Q: The target is a tRNA/rRNA methyltransferase SpoU type domain-containing protein from Bacteria candidate phyla.

Target sequence: MEIHIVLDNIRSAFNVGSIFRSADGAGSVKKIYLCGITTQIDNPKLDKTALGATEMIPSEYYDTTMEAIEELKEKGIPMYSVELTPDAQNFQDIKYPEKIALIFGHEKRGVDEEILKKVDKTVYIPMRGKKESLNVANCASIMLYEITRE

Starting nanobody, numbered sequentially: QVQLVESGGGVVQTGDSLMLSCTVSGHASSNSAVGWFRQTPRKQREFVAAIALIANAVIYGNSVKGRFTVSRDNAKNMVYLRMNSLKPEDTAVYFCAVASGLHRANEWLSNVLYWGQGTQVTVSS

A model of the two together, with the target as the first chain:
Amino acid sequence: MEIHIVLDNIRSAFNVGSIFRSADGAGSVKKIYLCGITTQIDNPKLDKTALGATEMIPSEYYDTTMEAIEELKEKGIPMYSVELTPDAQNFQDIKYPEKIALIFGHEKRGVDEEILKKVDKTVYIPMRGKKESLNVANCASIMLYEITRE
Amino acid sequence: QVQLVESGGGVVQTGDSLMLSCTVSGHASSNSAVGWFRQTPRKQREFVAAIALIANAVIYGNSVKGRFTVSRDNAKNMVYLRMNSLKPEDTAVYFCAVASGLHRANEWLSNVLYWGQGTQVTVSS
Repeated sequence: MEIHIVLDNIRSAFNVGSIFRSADGAGSVKKIYLCGITTQIDNPKLDKTALGATEMIPSEYYDTTMEAIEELKEKGIPMYSVELTPDAQNFQDIKYPEKIALIFGHEKRGVDEEILKKVDKTVYIPMRGKKESLNVANCASIMLYEITRE
Repeated sequence: QVQLVESGGGVVQTGDSLMLSCTVSGHASSNSAVGWFRQTPRKQREFVAAIALIANAVIYGNSVKGRFTVSRDNAKNMVYLRMNSLKPEDTAVYFCAVASGLHRANEWLSNVLYWGQGTQVTVSS
């Protein structure tokens, strides 16, 4: 299993740090792509949740998410966004490929529409209670452990 | 109190590869990063690439993305710039630099704390 994580303009340093920690915990994460306004690694708030995971998981900054998308496409890596859209499939109804990029978006706006048009699939995590969405770091943890079940 | 010494420059031909090294000595904070810049006569120093000293994080300038790779060996206090598919436009004096953090490309120059002496790279057509 080879997992790439694309962070499309995630603003919260706490969310980014939590995602690094989940990536280290779940294993099989090859690289985290820090795109657009996604917080810098040297942010002290990020350290509070990452707890050293930034040393374990390789990462790279990209000026735009599209640059990261084009790199992944050139490598032939299927790209799945995690977003509630009309054509999204339930995340548990998918057989995941051996190599995959997961795209997570802005805490309020989600994944940018231009990026959604470029991905191979969109998946969603069903909300069965009263809330309409989960925190993006929690979404990442759920997706990572679902994909690495095998 | 940080000293930076570049090495590995030289004359090569278009399409060749070259690896530059930067020896980083002295006391840098855990959040510090090392960047590579290049400069031709009459121009500002252009950001090339950077790597954090502790976190496993990098950033590249647009003109070199896909061709250059920055890496480090903390046991040797070294930062490297591997330059592939060199073009005449890559001819410049290359400098390594230290900043207090891993900045985005357009913010690096104003945040540099220490500069190296520079090493010349010349790419013949």

A: All structures and outcomes here are computed predictions, untested by experiment.

Q: Is the A105K mutant predicted to bind more tightly than the starting nanobody?

A: Yes, more tightly. Ala105 in CDR3 has no steady contact, whereas the longer, positive lysine forms a salt bridge with target Asp63. Framework Lys65 also gains contacts with target Glu60 and Tyr62. Charge pairing on this acidic surface probably explains the gain. This mutant becomes the template for further substitutions.

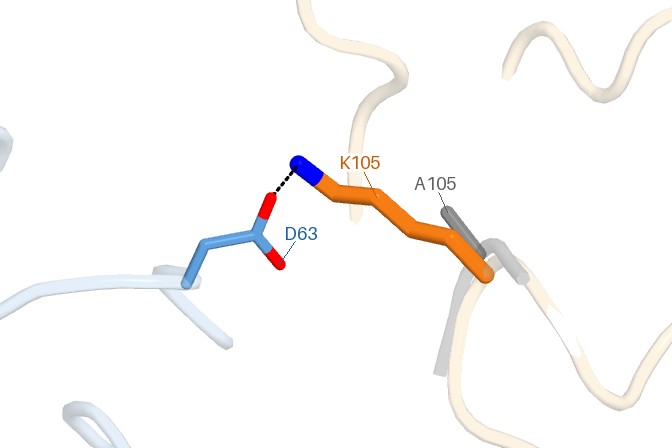
A105K near target Asp63, with the old side chain gray, the new one orange and target residues blue. Dashes in these pictures mark polar contacts in a single prediction; the discussion ignores those that don't recur across predictions.

Q: Is predicted binding worse or better with I59L+R104Y?

A: Much worse. In the template, CDR2's Ile59 rests against target Tyr61, and CDR3's Arg104 hydrogen-bonds to it. The mutant has no reliable placement, and the loss cannot be assigned to either substitution alone.

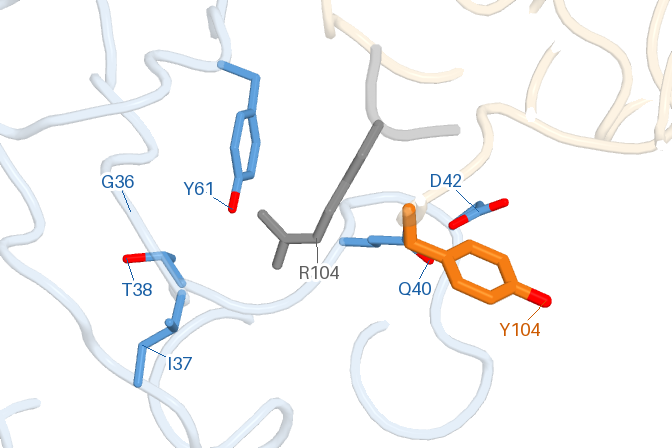
R104Y overlaid on the template's pose, near target Gly36, Thr38 and Tyr61.

Q: Does A55G make a stronger or a weaker binder in the model?

A: A weaker one. Ala55 in CDR2 packs against target Ile41 and Thr54. Glycine removes its methyl group and loosens the backbone, either of which could explain why the binding position becomes uncertain.

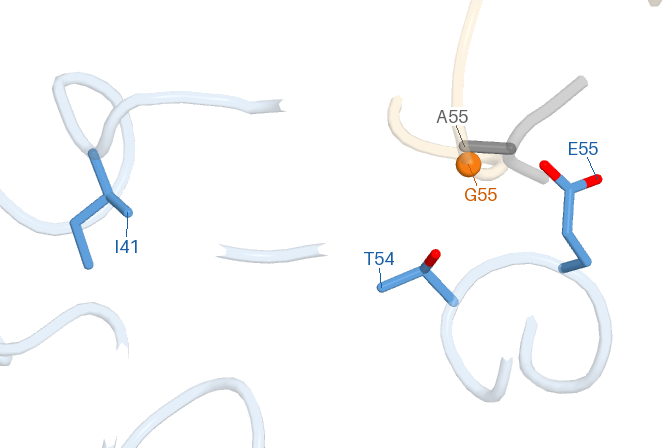
A55G beside target Ile41, Thr54 and Glu55.

Q: Is H103S expected to be favourable for binding?

A: No, unfavourable. His103 in CDR3 only grazes target Gln40, yet with serine the model cannot settle on a complex. So slight a contact does not explain the loss.

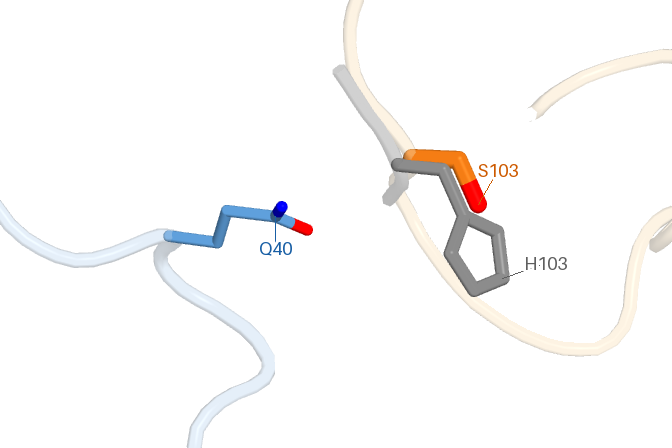
H103S beside target Gln40.

Q: Is A55Y+N56Y predicted to bind more tightly than the template?

A: No, far less tightly. Next to Ala55, CDR2's Asn56 makes backbone hydrogen bonds with target Thr54 and Ser59 and lies against Glu55 and Pro58. The mutant yields no dependable structure of the complex. Adjacent bulky rings may crowd this close approach, though their effects cannot be separated.

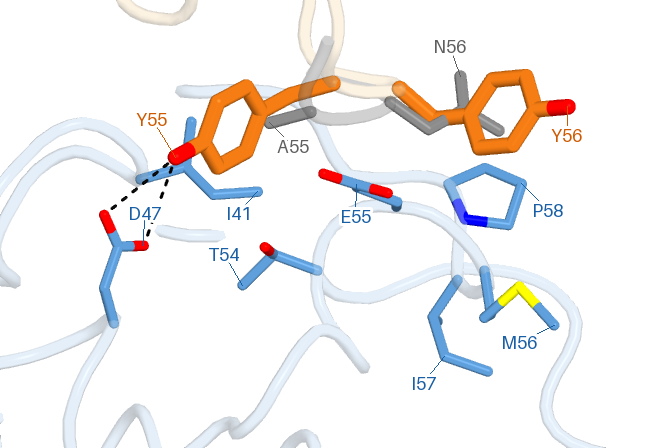
A55Y+N56Y near target Ile41, Thr54, Glu55 and Pro58.

Q: Is modelled binding worse or better with R104W?

A: Much worse. Arg104, which hydrogen-bonds to target Tyr61, gives way to a rigid, uncharged ring, and the docking becomes uncertain. Arginine's flexible reach and charge may both matter here.

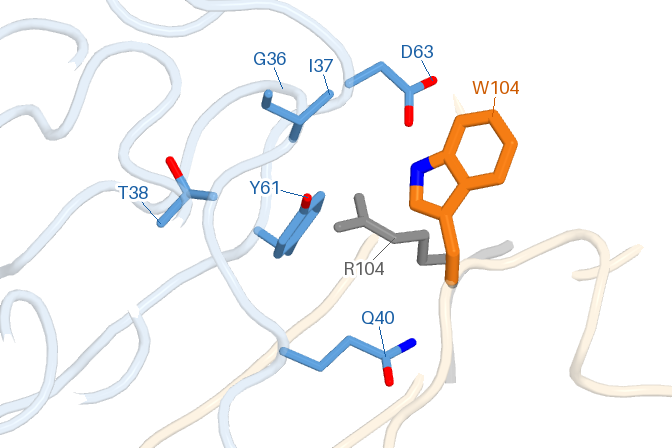
R104W overlaid on the template's pose, near target Thr38, Tyr61 and Asp63.

Q: Which describes N56L in the predictions, a stronger binder or a weaker one?

A: A much stronger one. Leucine keeps the backbone hydrogen bonds to target Thr54 and Ser59 and the packing on Glu55 and Pro58, and adds packing on Met56 and Ile57. A nonpolar side chain seems to suit this partly hydrophobic patch better than asparagine's amide. The template now carries A105K+N56L.

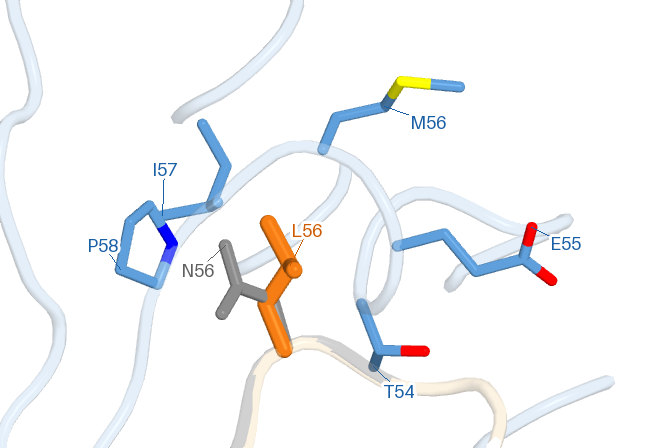
N56L beside target Thr54, Glu55, Met56, Ile57 and Pro58.

Q: Is N31R a favourable substitution in the model?

A: It is about neutral. Asn31 in CDR1 has no lasting contact in this template. Arginine hydrogen-bonds to the backbone of target Asp42, touches Pro44 and forms a salt bridge with Asp47. The cost of immobilising and dehydrating it may cancel these gains. The template keeps Asn31.

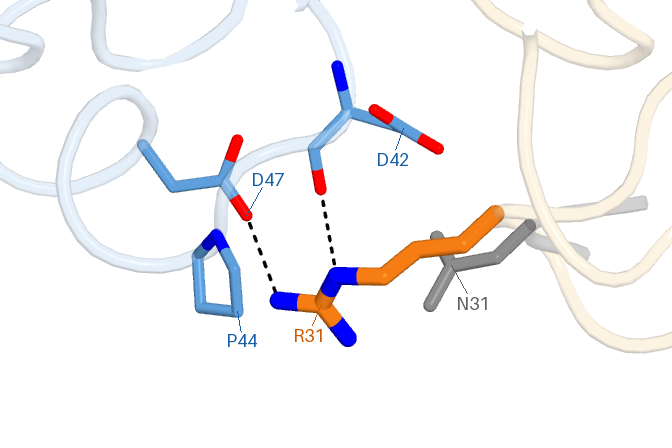
N31R near target Asp42, Pro44 and Asp47.

Q: Is R104F expected to bind more tightly than the template?

A: No, less tightly. In this template Arg104 donates hydrogen bonds to the backbone of target Gly36 and Thr38. Phenylalanine's ring cannot do so and finds no steady contact. Binder Leu102 trades packing on target Tyr61 for a backbone hydrogen bond to Asp42, while binder Lys105 loses its packing on target Asp63.

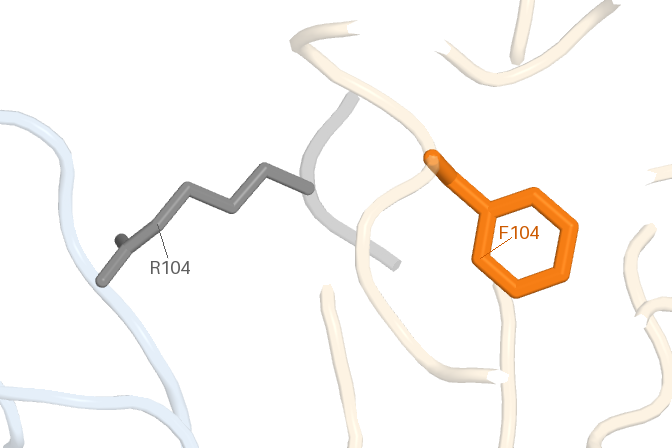
R104F with the old binder laid onto the new pose, and no target residue close enough to draw.

Q: Is predicted binding worse or better with G101L?

A: Much worse. Gly101 in CDR3 just brushes target Asp42, and leucine packs against it. However, binder Lys65 loses its contacts with target Glu60 and Tyr62, and Arg104 loses its bond to target Thr38. The added bulk may shift the nanobody, or the loop may need glycine's flexibility.

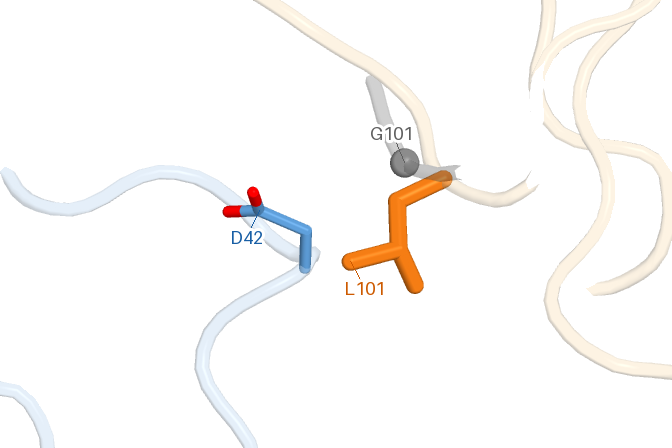
G101L beside target Asp42.

Q: Is L102Y computed to be a stronger or a weaker binder?

A: A weaker one. Leu102 in CDR3 packs on target Tyr61, whereas tyrosine lies against Ile41 and Asp42, with a backbone hydrogen bond to Asp42. Binder Ala55 loses target Ile41, and Arg104 loses target Thr38. The larger ring may fit only by disturbing neighbouring contacts.

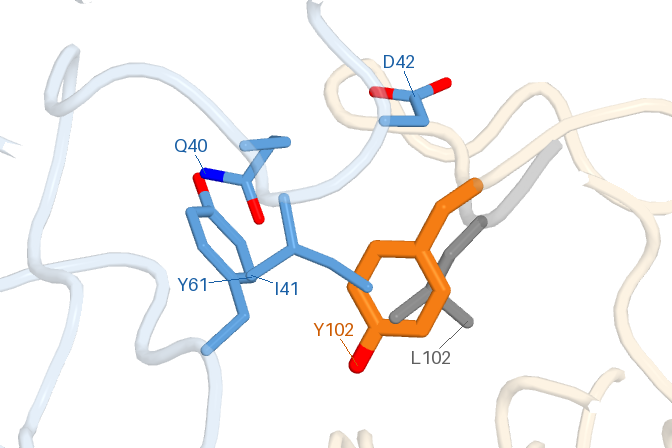
L102Y among target Gln40, Ile41, Asp42 and Tyr61.

Q: Is R104G predicted to be favourable?

A: No, unfavourable. The bonds to target Gly36 and Thr38 disappear, leaving only a glancing contact with Gln40, and binder Leu102 comes away from target Tyr61. Since removing the side chain hurts, as do aromatic replacements, arginine probably contributes through its own polar interactions.

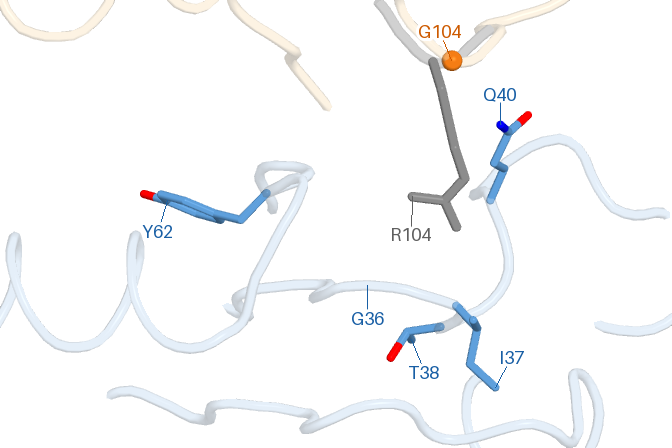
R104G near target Gly36, Thr38 and Gln40.

Q: Does L56N+L102Y bind more tightly than the template in the model?

A: No, far less tightly. No trustworthy pose emerges. Binder position 56 gives up the leucine that reaches target Met56 and Ile57, and position 102 gives up the one resting on Tyr61. Asn56 and Tyr102 each fare worse than leucine separately, so both probably contribute.

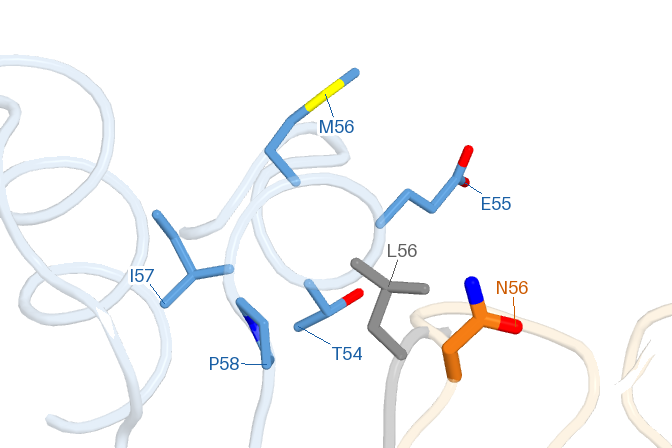
L56N overlaid on the template's pose, beside target Glu55, Met56, Ile57 and Pro58.

Q: Is expected binding worse or better with L56Q?

A: Worse. Glutamine preserves the backbone bonds to target Thr54 and Ser59 and even adds a hydrogen bond to the backbone of Glu55, but it loses the packing on Met56 and Ile57. That nonpolar contact appears to be worth more than the new bond.

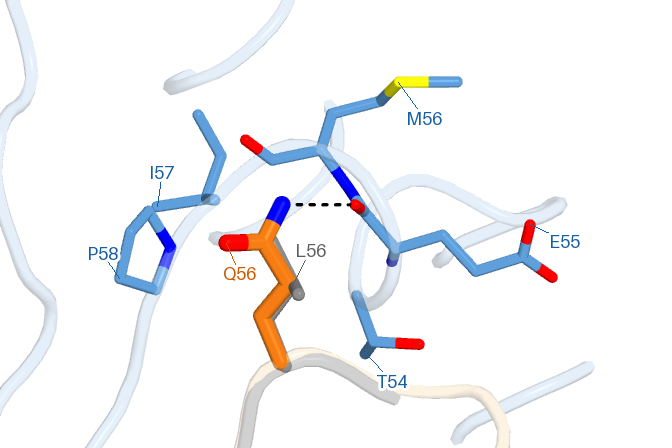
L56Q beside target Thr54, Glu55, Met56, Ile57 and Pro58.

Q: Is A28V+L56N modelled as a stronger or a weaker binder?

A: A much weaker one, with no clear docking position. Ala28 in CDR1 has no steady contact, while L56N undoes the substitution that added packing on target Met56 and Ile57. That reversal could account for the loss, and valine's own effect is unknown.

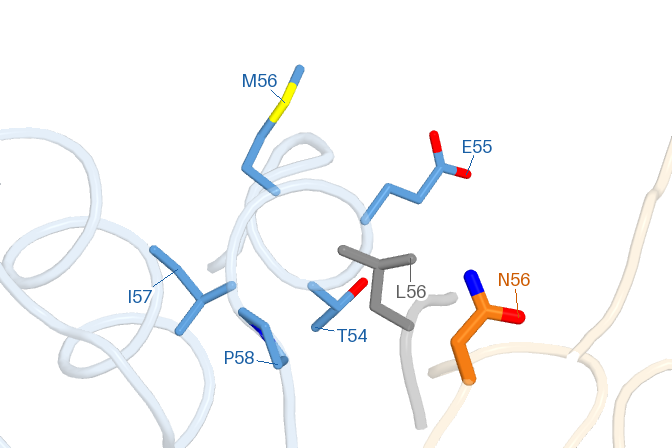
L56N near target Glu55, Met56, Ile57 and Pro58.

Q: Is A55S+L56V favourable in the predictions?

A: No, strongly unfavourable, and the model cannot place the mutant reliably. Serine adds a hydroxyl where alanine meets target Ile41 and Thr54. Valine is nonpolar but shorter than leucine, and may not reach target Met56 and Ile57. Either or both could be responsible.

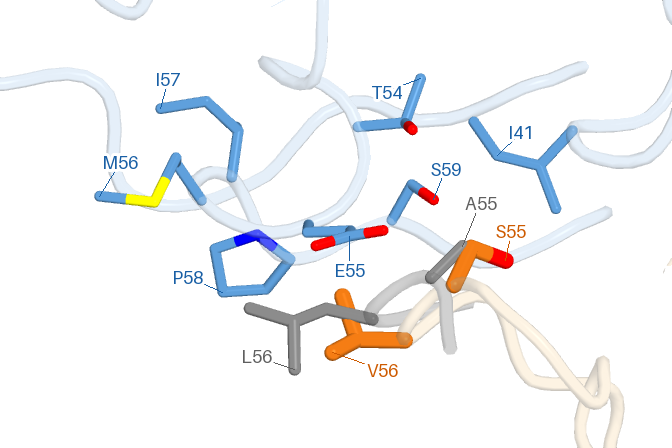
A55S+L56V near target Ile41, Thr54, Met56 and Ile57.

Q: Is S30N+A57W predicted to bind more tightly than the template?

A: Yes, more tightly. CDR1 position 30 has no steady contact before or after. In CDR2, Ala57 touches target Ile41, while tryptophan spans Ile41 and Tyr61. Binder Lys65 gains a salt bridge with target Glu67, and Leu102 gains a backbone hydrogen bond to target Asp42. In exchange, Ala55 loses target Ile41, Leu102 loses Tyr61 and Arg104 loses Thr38. The ring's broader packing is the likelier cause of the gain, but neither substitution is tested alone. Both enter the template.

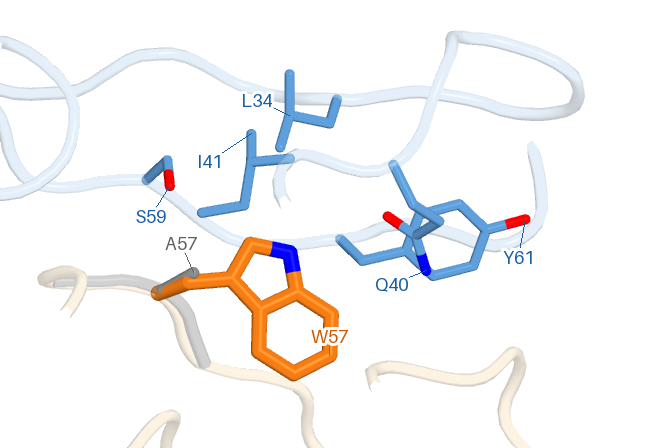
A57W among target Leu34, Ile41, Ser59 and Tyr61.

Q: Which design comes out best overall?

A: The one carrying S30N+N56L+A57W+A105K, which has a confidently modelled interface and is predicted to bind far better than the starting nanobody.

Its sequence is: QVQLVESGGGVVQTGDSLMLSCTVSGHASNNSAVGWFRQTPRKQREFVAAIALIALWVIYGNSVKGRFTVSRDNAKNMVYLRMNSLKPEDTAVYFCAVASGLHRKNEWLSNVLYWGQGTQVTVSS

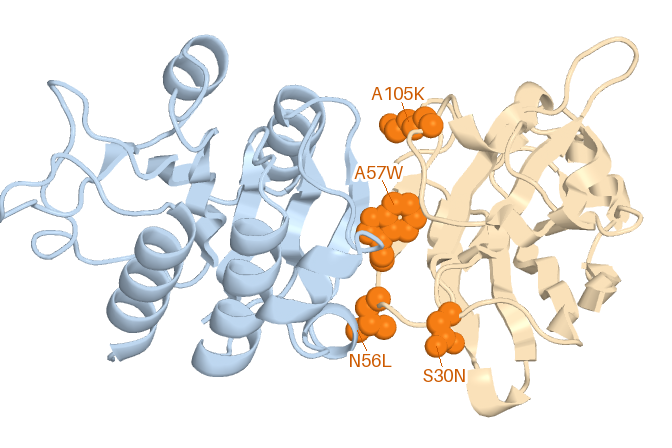
The whole final complex, with the target pale blue, the binder pale orange and side chains that differ from the start as orange spheres.

Q: What does this target want from a binder?

A: The predictions favour a CDR2 that pairs backbone to backbone with the target, Leu56 bonding to Thr54 and Ser59, and Val58 to Ser59 and Tyr61. Around that pairing they favour nonpolar packing: a small alanine at binder position 55, leucine at 56 against target Met56, Ile57 and Pro58, and probably tryptophan at 57 across target Ile41 and Tyr61, with binder Ile59 also on Tyr61.

The target's acidic surface appears to suit positive side chains. In the best design, binder Lys105 packs on Asp63 and pairs with Glu67, while framework Lys65 pairs with Glu67 and Glu71. CDR3 does best retaining Gly101, His103 and Arg104, with Leu102 against target Ile41 and Asp42.

The predictions disfavour glycine at binder position 55, polar amides at 56, leucine at 101, tyrosine at 102, serine at 103, and aromatics or glycine at 104. Extra contacts alone are not enough: those at position 31 bring no clear predicted gain, and those at 101 come at the expense of others.